The target is the bacterial large ribosomal subunit protein bL9.

Target sequence: MKVILKESVDKLGRMGDLVEVSSGYARNYLIPKKLAVAATDKNVKALEHEKRLIAERQRKERRAAEELSQRIRQLSIHIPVQTGEEEGVAKIFGSVTSKDIVEALAKEGITVDKRNVLLEKPIKELGKFMVPIKLHPEVTVEVEVSVVKG

Starting minibinder: QSLFEEVLERFKEFGDKEGEEKFRKAFAEAEKKGEKITVEQVLKAVPDLSDLFQIILMMIFKANQ

Predicted structure:
């Protein structure tokens, strides 16, 4: 008997999987426990159609992220900061945060979520830093961030 | 296409006008709180969905995370 899983079931599959099981297992456990539904030809075709729509959208989004990655890879964003009074030390007054990087990218016409700027610690020094930007689960690119004396 | 529009389109395809209205209300409530609606909130707000529709919604929401 073919069933479509409503959630992940150990050793059978994940939510949305079409699996073949014994009729007794389906009728006495999976379906009554709301772990699966009976698979009709219409339901299987509708589910397969939806899977194709989702996959195509995800592929388009990945492709767009890869194109944006190429733009970002060629950027060097400049963030002007104030420095402390101590000469010979590359320390800055305050710090450069993910928010500052998002704002700098926005000036270049690139919109990214602050949470996707993978900056472990605020930058507290002058110099050039490579900061990872997550554009898509499978696409991450580093942007050159130049922290300069303003 | 936003998550709202994708889900709304599916309610229209299934012809579930009452479910569509309930979804609109649940979405508006989450937006008012500044929260992103979850599939659990939709299923709670629209409890009479077919099993197939529930699976499709779960797939759409998972793909939007």
């Amino acid at each position: 008997m073919k069933v479509i899983l409503k959630e992940s079931v150990d050793k059978l599959g994940r939510m949305g999987d079409l699996v073949e099981v014994s009729s007794g297992y389906a009728r006495n456990y999976l379906i009554p426990k709301k772990l699966a539904v009976a698979a009709t030809d219409k339901n299987v075709k509708a589910l397969e159609h939806e899977k194709r729509l989702i996959a195509e959208r995800q592929r388009k989004e990945r492709r767009a992220a890869e194109e944006l990655s190429q733009r970002i890879r060629q950027l060097s964003i400049h963030i002007p900061v104030q420095t402390g009074e101590e000469e010979g030390v590359a320390k800055i007054f305050g710090s450069v945060t993910s928010k500052d990087i998002v704002e700098a990218l926005a000036k270049e016409g690139i919109t990214v979520d602050k949470r996707n700027v993978l900056l472990e610690k605020p930058i507290k020094e002058l110099g050039k830093f490579m900061v990872p930007i997550k554009l898509h689960p499978e696409v991450t690119v580093e942007v050159e961030v130049s922290v300069v004396k303003g | 296409q936003s998550l709202f529009e994708e889900v709304l389109e599916r309610f229209k395809e299934f012809g579930d006008k009452e479910g569509e209205e309930k979804f609109r209300k649940a979405f508006a409530e989450a937006e008012k709180k500044g929260e992103k609606i979850t599939v659990e909130q939709v299923l709670k707000a629209v409890p009479d969905l077919s099993d197939l529709f529930q699976i499709i919604l779960m797939m759409i929401f998972k793909a939007n995370q």

All structures and binding effects here come from computation, not measurement.

Round 1 makes the substitutions R10K, M58W and N64K in the starting binder, the current lead. Arg10 forms a salt bridge with target Glu50, Met58 rests on target Met15, and Asn64 hydrogen-bonds to target Arg57. Is my colleague right that this variant binds more poorly?

Prediction: No, binding is comparable, so the lead stays. Lys10 keeps the salt bridge, Trp58 still meets Met15, and Lys64 pairs with target Glu61, apparently an even trade.

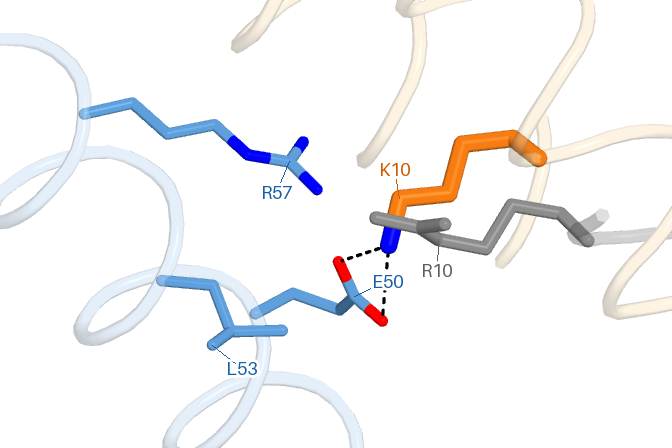
R10K near target Glu50 and Arg57, with the old side chain gray, the new one orange and target residues blue. These views use one predicted model apiece and draw its polar contacts as dashes; the description keeps to bonds found in a majority of the models.

Round 2 tries I55A, I56V and N64V. In the binder's fourth helix, Ile55 lies against target Ile4 and Lys6, Ile56 against target Glu50, and Asn64 bonds to target Arg57. What happens to binding?

Prediction: Decline. No reliable pose emerges. Shrinking neighboring isoleucines may leave the interface underfilled.

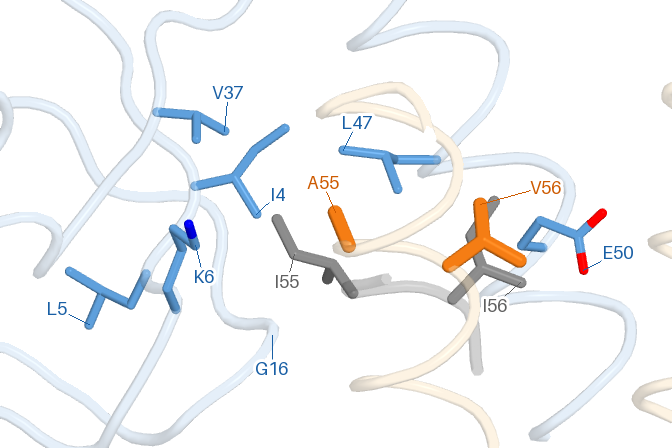
I55A and I56V with target Ile4, Lys6 and Glu50.

Round 3 concerns Arg10, paired with target Glu50; Met58, on target Met15; and Met59, nestled among target Met15, Leu47, Lys51 and Ile54. Would swapping in R10Q, M58W and M59I be an upgrade?

Prediction: No, a downgrade, with the binder's placement uncertain. Trp58 is tolerated in round 1, so suspicion falls on the lost charge or on isoleucine's branching close to the backbone.

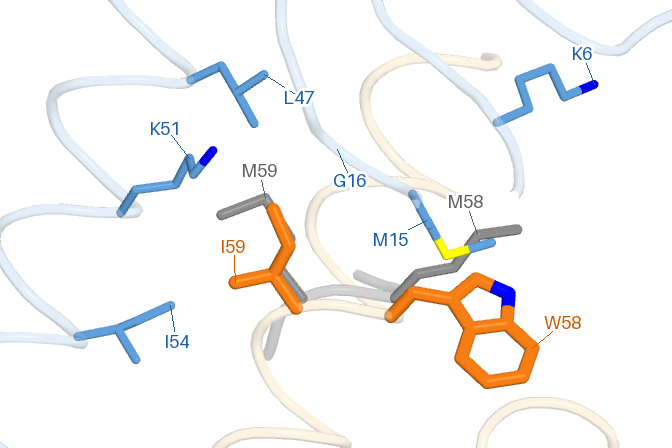
M59I and M58W with target Met15, Leu47 and Ile54.

Round 4 brings E6W, R10N and M58V. In the binder's first helix, Glu6 and Arg10 pair with target Arg57 and Glu50, while Met58 touches target Met15. Does binding weaken, as my colleague suspects?

Prediction: No, it is about level, and the lead stands. Asn10 only grazes Glu50, but Trp6 hydrogen-bonds to it and covers target Ile54 and Arg57, perhaps offsetting the lost salt bridges. Val58 still reaches Met15.

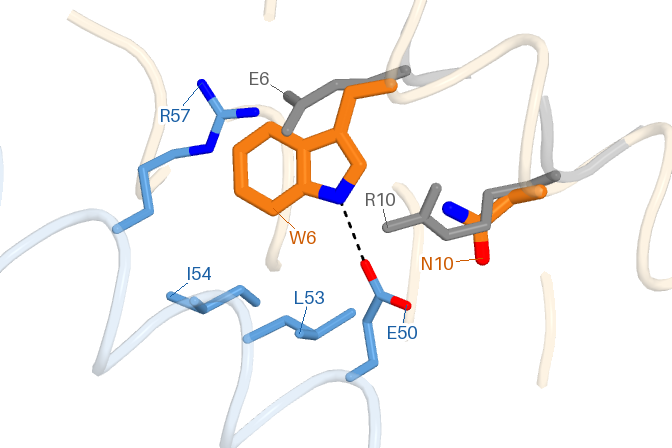
E6W and R10N with target Glu50, Ile54 and Arg57.

Round 5 introduces M59E and A63L. Met59 occupies the largely nonpolar patch around target Met15 and Leu47, and Ala63 just brushes target Ile54, Arg57 and Gln58. What verdict sums up the effect on binding?

Prediction: Decline. The complex cannot be modelled with confidence. Burying glutamate's charge there is probably costly, though Leu63 may contribute.

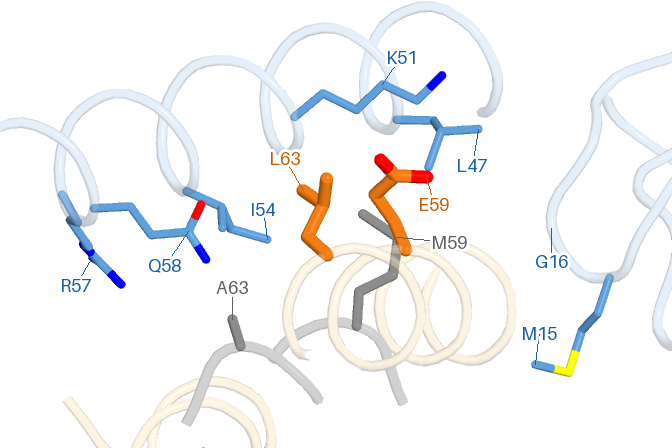
M59E and A63L with target Met15, Leu47 and Arg57.

In round 6, Arg10 pairs with target Glu50 and Leu52 leans on target Asn43. Suppose someone swaps in R10L and L52E: is that an upgrade?

Prediction: No, a downgrade, without a dependable pose. Removing a salt bridge and placing a charge near target Leu47 could each hurt.

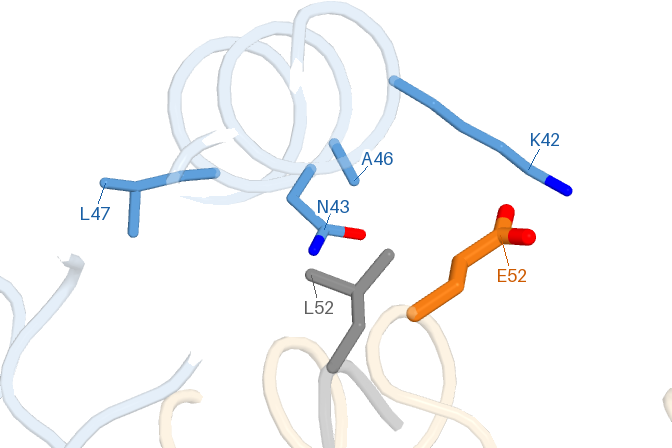
L52E with target Asn43, Ala46 and Leu47.

Round 7 tests M59L and A63S. Met59 contacts target Met15, Leu47, Lys51 and Ile54, while Ala63 hardly reaches the target helix around Arg57. Is it true that this variant binds more poorly than the current lead?

Prediction: No, it binds more strongly and becomes the lead. Leu59 sits against Met15 and Lys51, Ser63 hydrogen-bonds to Arg57, and binder Ile60 now meets target Glu50. Leucine's fit, the new bond or both may be responsible.

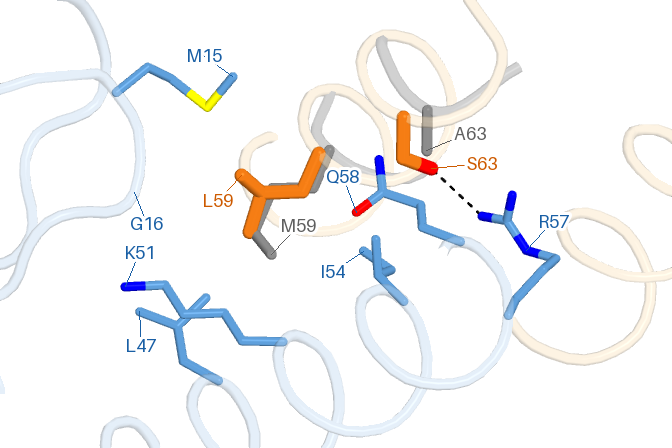
M59L and A63S with target Met15, Lys51 and Arg57.

Round 8 makes L52V and I60R, where Leu52 touches target Asn43 and Ile60 touches target Glu50. How does binding respond?

Prediction: Decline. Val52 still meets Asn43. Arg60 gains a salt bridge with Glu50 but brings positive charge close to target Arg57, which loses its bond to Ser63 and gains one to Asn64. Repulsion may outweigh the new pairing.

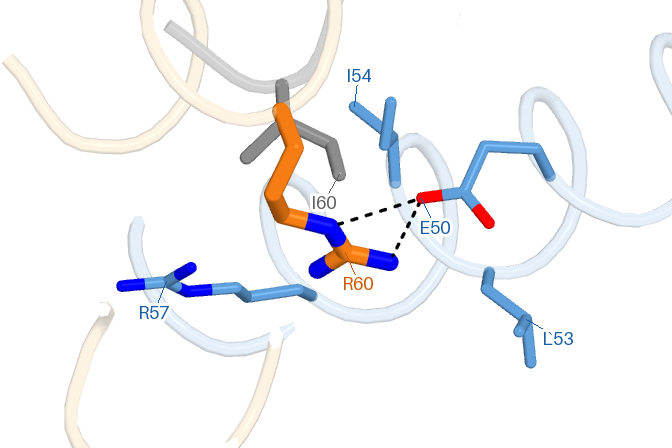
I60R with target Glu50 and Arg57.

Round 9 involves Ile55, on target Ile4, Lys6 and Val37; Leu59, on target Met15 and Lys51; and Ile60, on target Glu50. Would I55A, L59Q and I60L make an upgrade?

Prediction: No, a large downgrade, with no trustworthy pose. A smaller residue at 55 and a polar one at 59 plausibly strip away central hydrophobic contact.

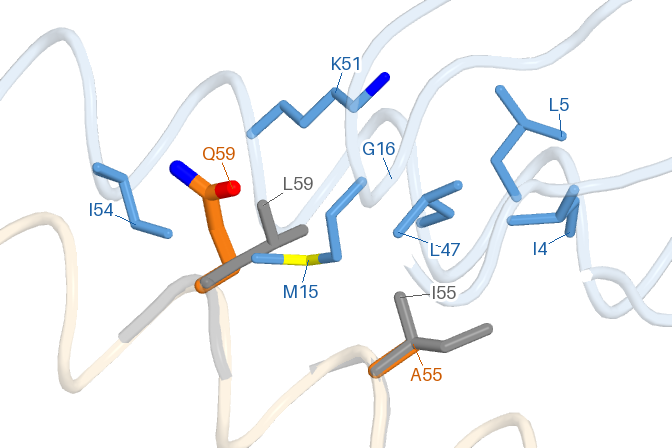
I55A and L59Q, laid onto the earlier design's pose, with target Ile4, Met15 and Leu47.

Round 10 applies M58L, L59D and I60D. Met58 and Leu59 share target Met15, and Ile60 adjoins target Glu50. My colleague expects poorer binding; do you agree?

Prediction: Yes, far poorer, and the binder finds no convincing position. Asp59 would put charge on a greasy surface, Asp60 could repel Glu50, and aspartate suits helices poorly.

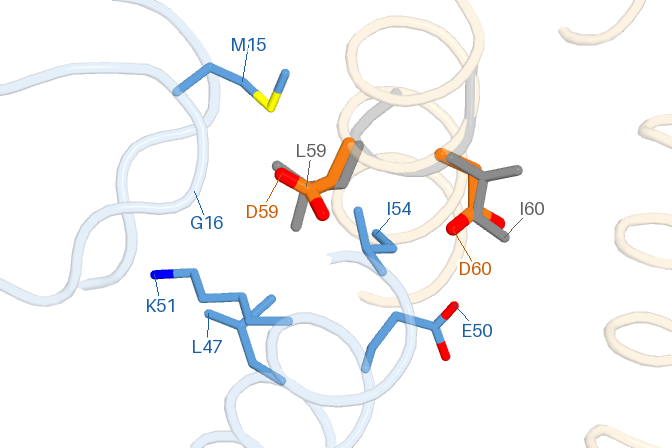
L59D and I60D, laid onto the earlier design's pose, with target Met15, Leu47 and Glu50.

Round 11 combines E6L and L59F. Glu6 pairs with target Arg57 while sitting near the like-charged target Glu50, and Leu59 contacts target Met15 and Lys51. What is the verdict on binding?

Prediction: Decline, and a steep one, leaving the pose unresolved. Round 4 tolerates replacing Glu6, so the rigid ring at 59 is the likelier cause.

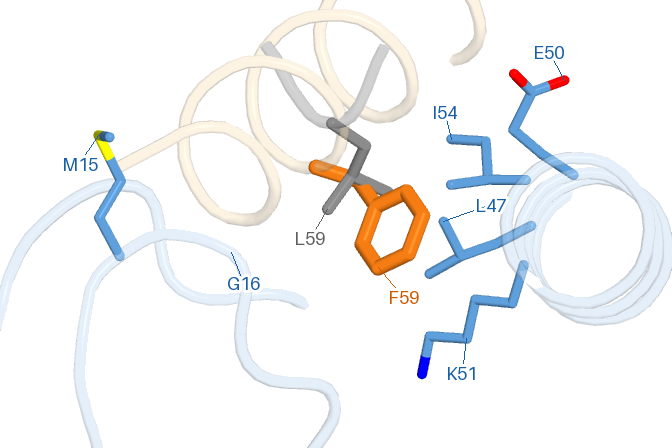
L59F with target Met15, Leu47 and Lys51.

Round 12 pairs S2Q with L59V. Ser2, in a binder loop, has no lasting target contact, whereas Leu59 meets target Met15 and Lys51. Is this swap an upgrade?

Prediction: No, a major downgrade, with no credible pose. Valine is probably too short and branches too near the backbone, suggesting that position 59 needs the right shape as well as hydrophobicity.

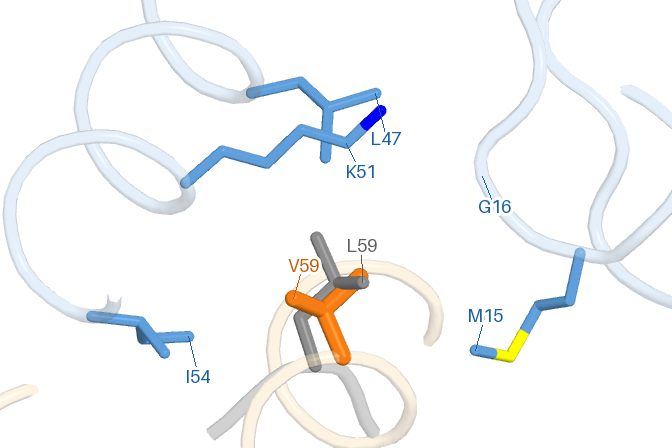
L59V with target Met15, Leu47 and Lys51.

Round 13 uses R10L and L52A, replacing Arg10, the partner of target Glu50, and Leu52, the neighbor of target Asn43. Is my colleague correct to expect weaker binding?

Prediction: Yes, much weaker. Leu10 loses touch with the target, and although Ala52 stays by Asn43, the binder shifts, bringing its Phe14 and Ile56 onto target Ala46. Losing both a salt bridge and bulk may let it slide.

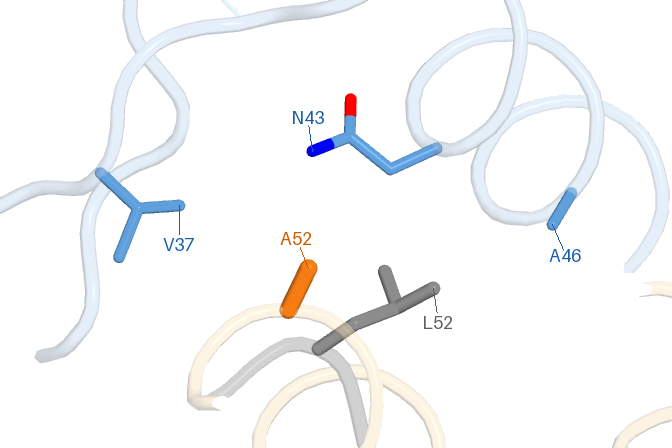
L52A with target Val37, Asn43 and Ala46.

Round 14 tries D51E, L52F and I60T. Asp51 pairs with target Lys6 and touches target Val37, Leu52 meets target Asn43, and Ile60 meets target Glu50. Which word describes the change in binding?

Prediction: None, or nearly so, and the lead is kept. Glu51 pairs with target Lys6 and Lys34, Phe52 spreads over target Ile4, Asn43, Ala46 and Leu47, and Thr60 hydrogen-bonds to Glu50. The contacts do not explain why this brings no gain.

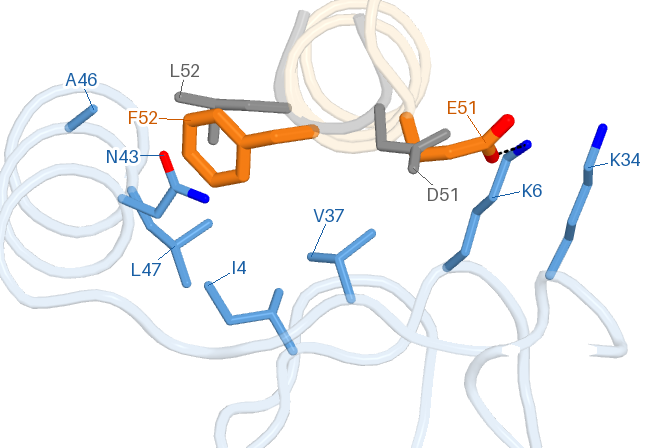
L52F and D51E with target Ile4, Lys6, Lys34 and Leu47.

Round 15 turns to the binder's C-terminal end, where Lys62 rests on target Met15 and Asn64 skims target Arg57. Suppose K62E and N64F go in: an upgrade?

Prediction: Yes, an upgrade, and both are carried forward. Phe64 lies against Arg57, a favorable partner for aromatic rings. Glu62 scarcely touches Met15, but its negative charge may suit nearby target Arg14.

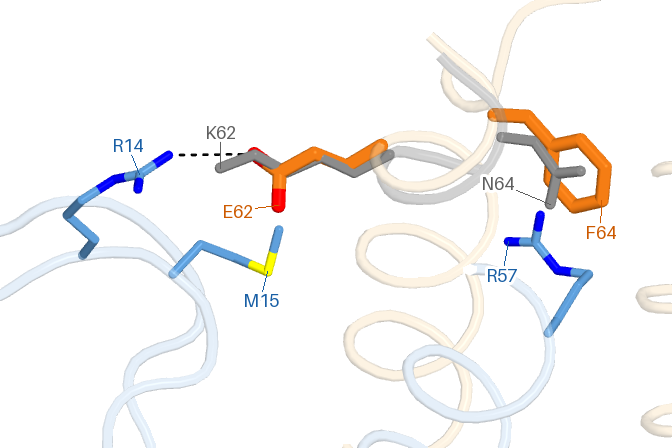
K62E and N64F with target Arg14, Met15 and Arg57.

Round 16 makes F4K, L43F and L52M. Binder Phe4 and Leu43 have no regular target contact, while Leu52 touches target Asn43. Does this bind more poorly than the current lead, as my colleague thinks?

Prediction: No, it binds more strongly and takes over as lead. Met52 reaches target Ile4 and Leu47 as well as Asn43, and binder Asp51 gains a salt bridge with target Lys34. Methionine's flexible reach is a plausible reason, though Lys4 and Phe43, still off the interface, could act through the binder's fold.

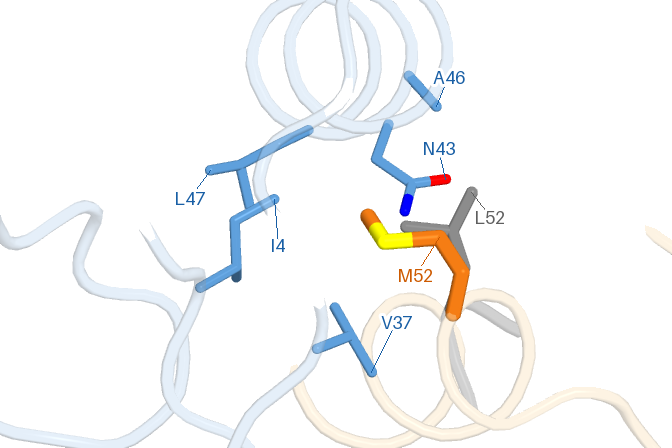
L52M with target Ile4, Asn43 and Leu47.

Round 17 introduces M52Q and I56V. Met52 spans target Ile4, Asn43 and Leu47, and Ile56 sits against target Glu50. What follows for binding?

Prediction: Decline, by a wide margin. Val56 keeps its contact, but Gln52 leaves Ile4 and Leu47 for target Lys42 and Ala46, hydrogen-bonding to Asn43. Binder Asp51 loses its salt bridges. A polar residue at 52 seems to loosen this end of the helix, though Val56 may share the blame.

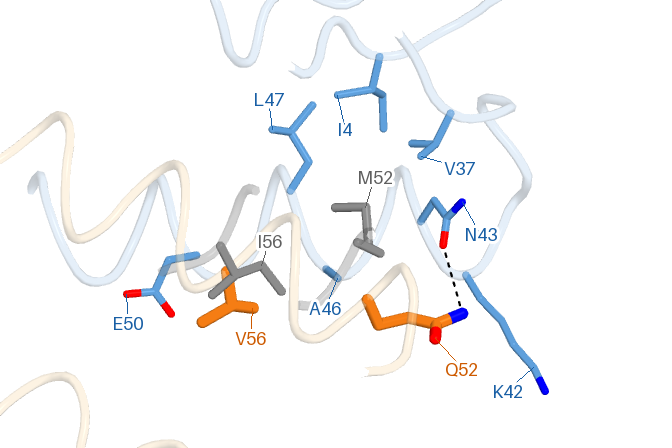
M52Q and I56V with target Ile4, Asn43, Leu47 and Glu50.

In round 18, Ile55 covers target Ile4, Lys6 and Val37, and Ile56 adjoins target Glu50. Would I55Q and I56R be an upgrade?

Prediction: No, a severe downgrade, with no reliable pose. Whatever arginine might offer Glu50, polar side chains here probably sacrifice too much hydrophobic packing.

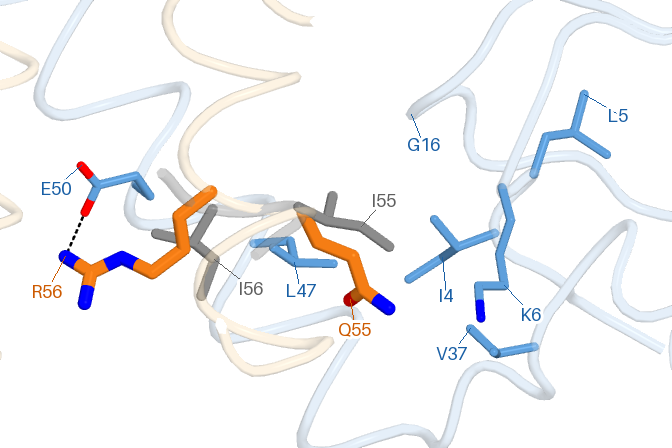
I55Q and I56R with target Ile4, Lys6, Val37 and Glu50.

The best design comes from round 16. It carries F4K, L43F, L52M, M59L, K62E, A63S and N64F, and is predicted to bind far better than the start, with a confidently modelled interface.

Final sequence: QSLKEEVLERFKEFGDKEGEEKFRKAFAEAEKKGEKITVEQVFKAVPDLSDMFQIILMLIFESFQ

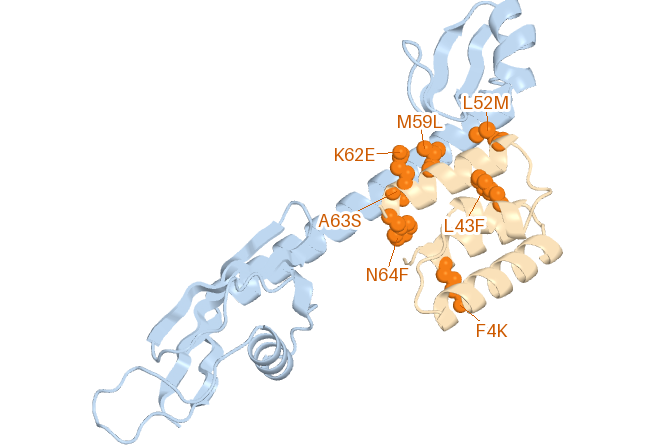
The final complex, with the target pale blue, the binder pale orange and side chains that differ from the start as orange spheres.

What does this target want from a binder?

The predictions favor a hydrophobic face on the fourth helix: Met52 and Ile55 over target Ile4, Val37 and Leu47, Leu59 on target Met15, and Ile56 and Ile60 alongside target Glu50. Position 52 appears to want a long nonpolar side chain, and 59 leucine or methionine. Position 58 is more forgiving.

Around that core, they favor complementary partners. In the final model, binder Asp51 pairs with target Lys6 and Lys34, Gln54 hydrogen-bonds to target Lys6, Glu62 pairs with target Arg14, and Arg10 with target Glu50. Target Arg57 takes a salt bridge from Glu6, a hydrogen bond from Ser63 and the ring of Phe64.

They disfavor small or polar residues at 52, 55 and 56; polar, aromatic or beta-branched ones at 59; charge at 60; and leucine at 10. Because every round changes several residues together, these preferences remain inferences.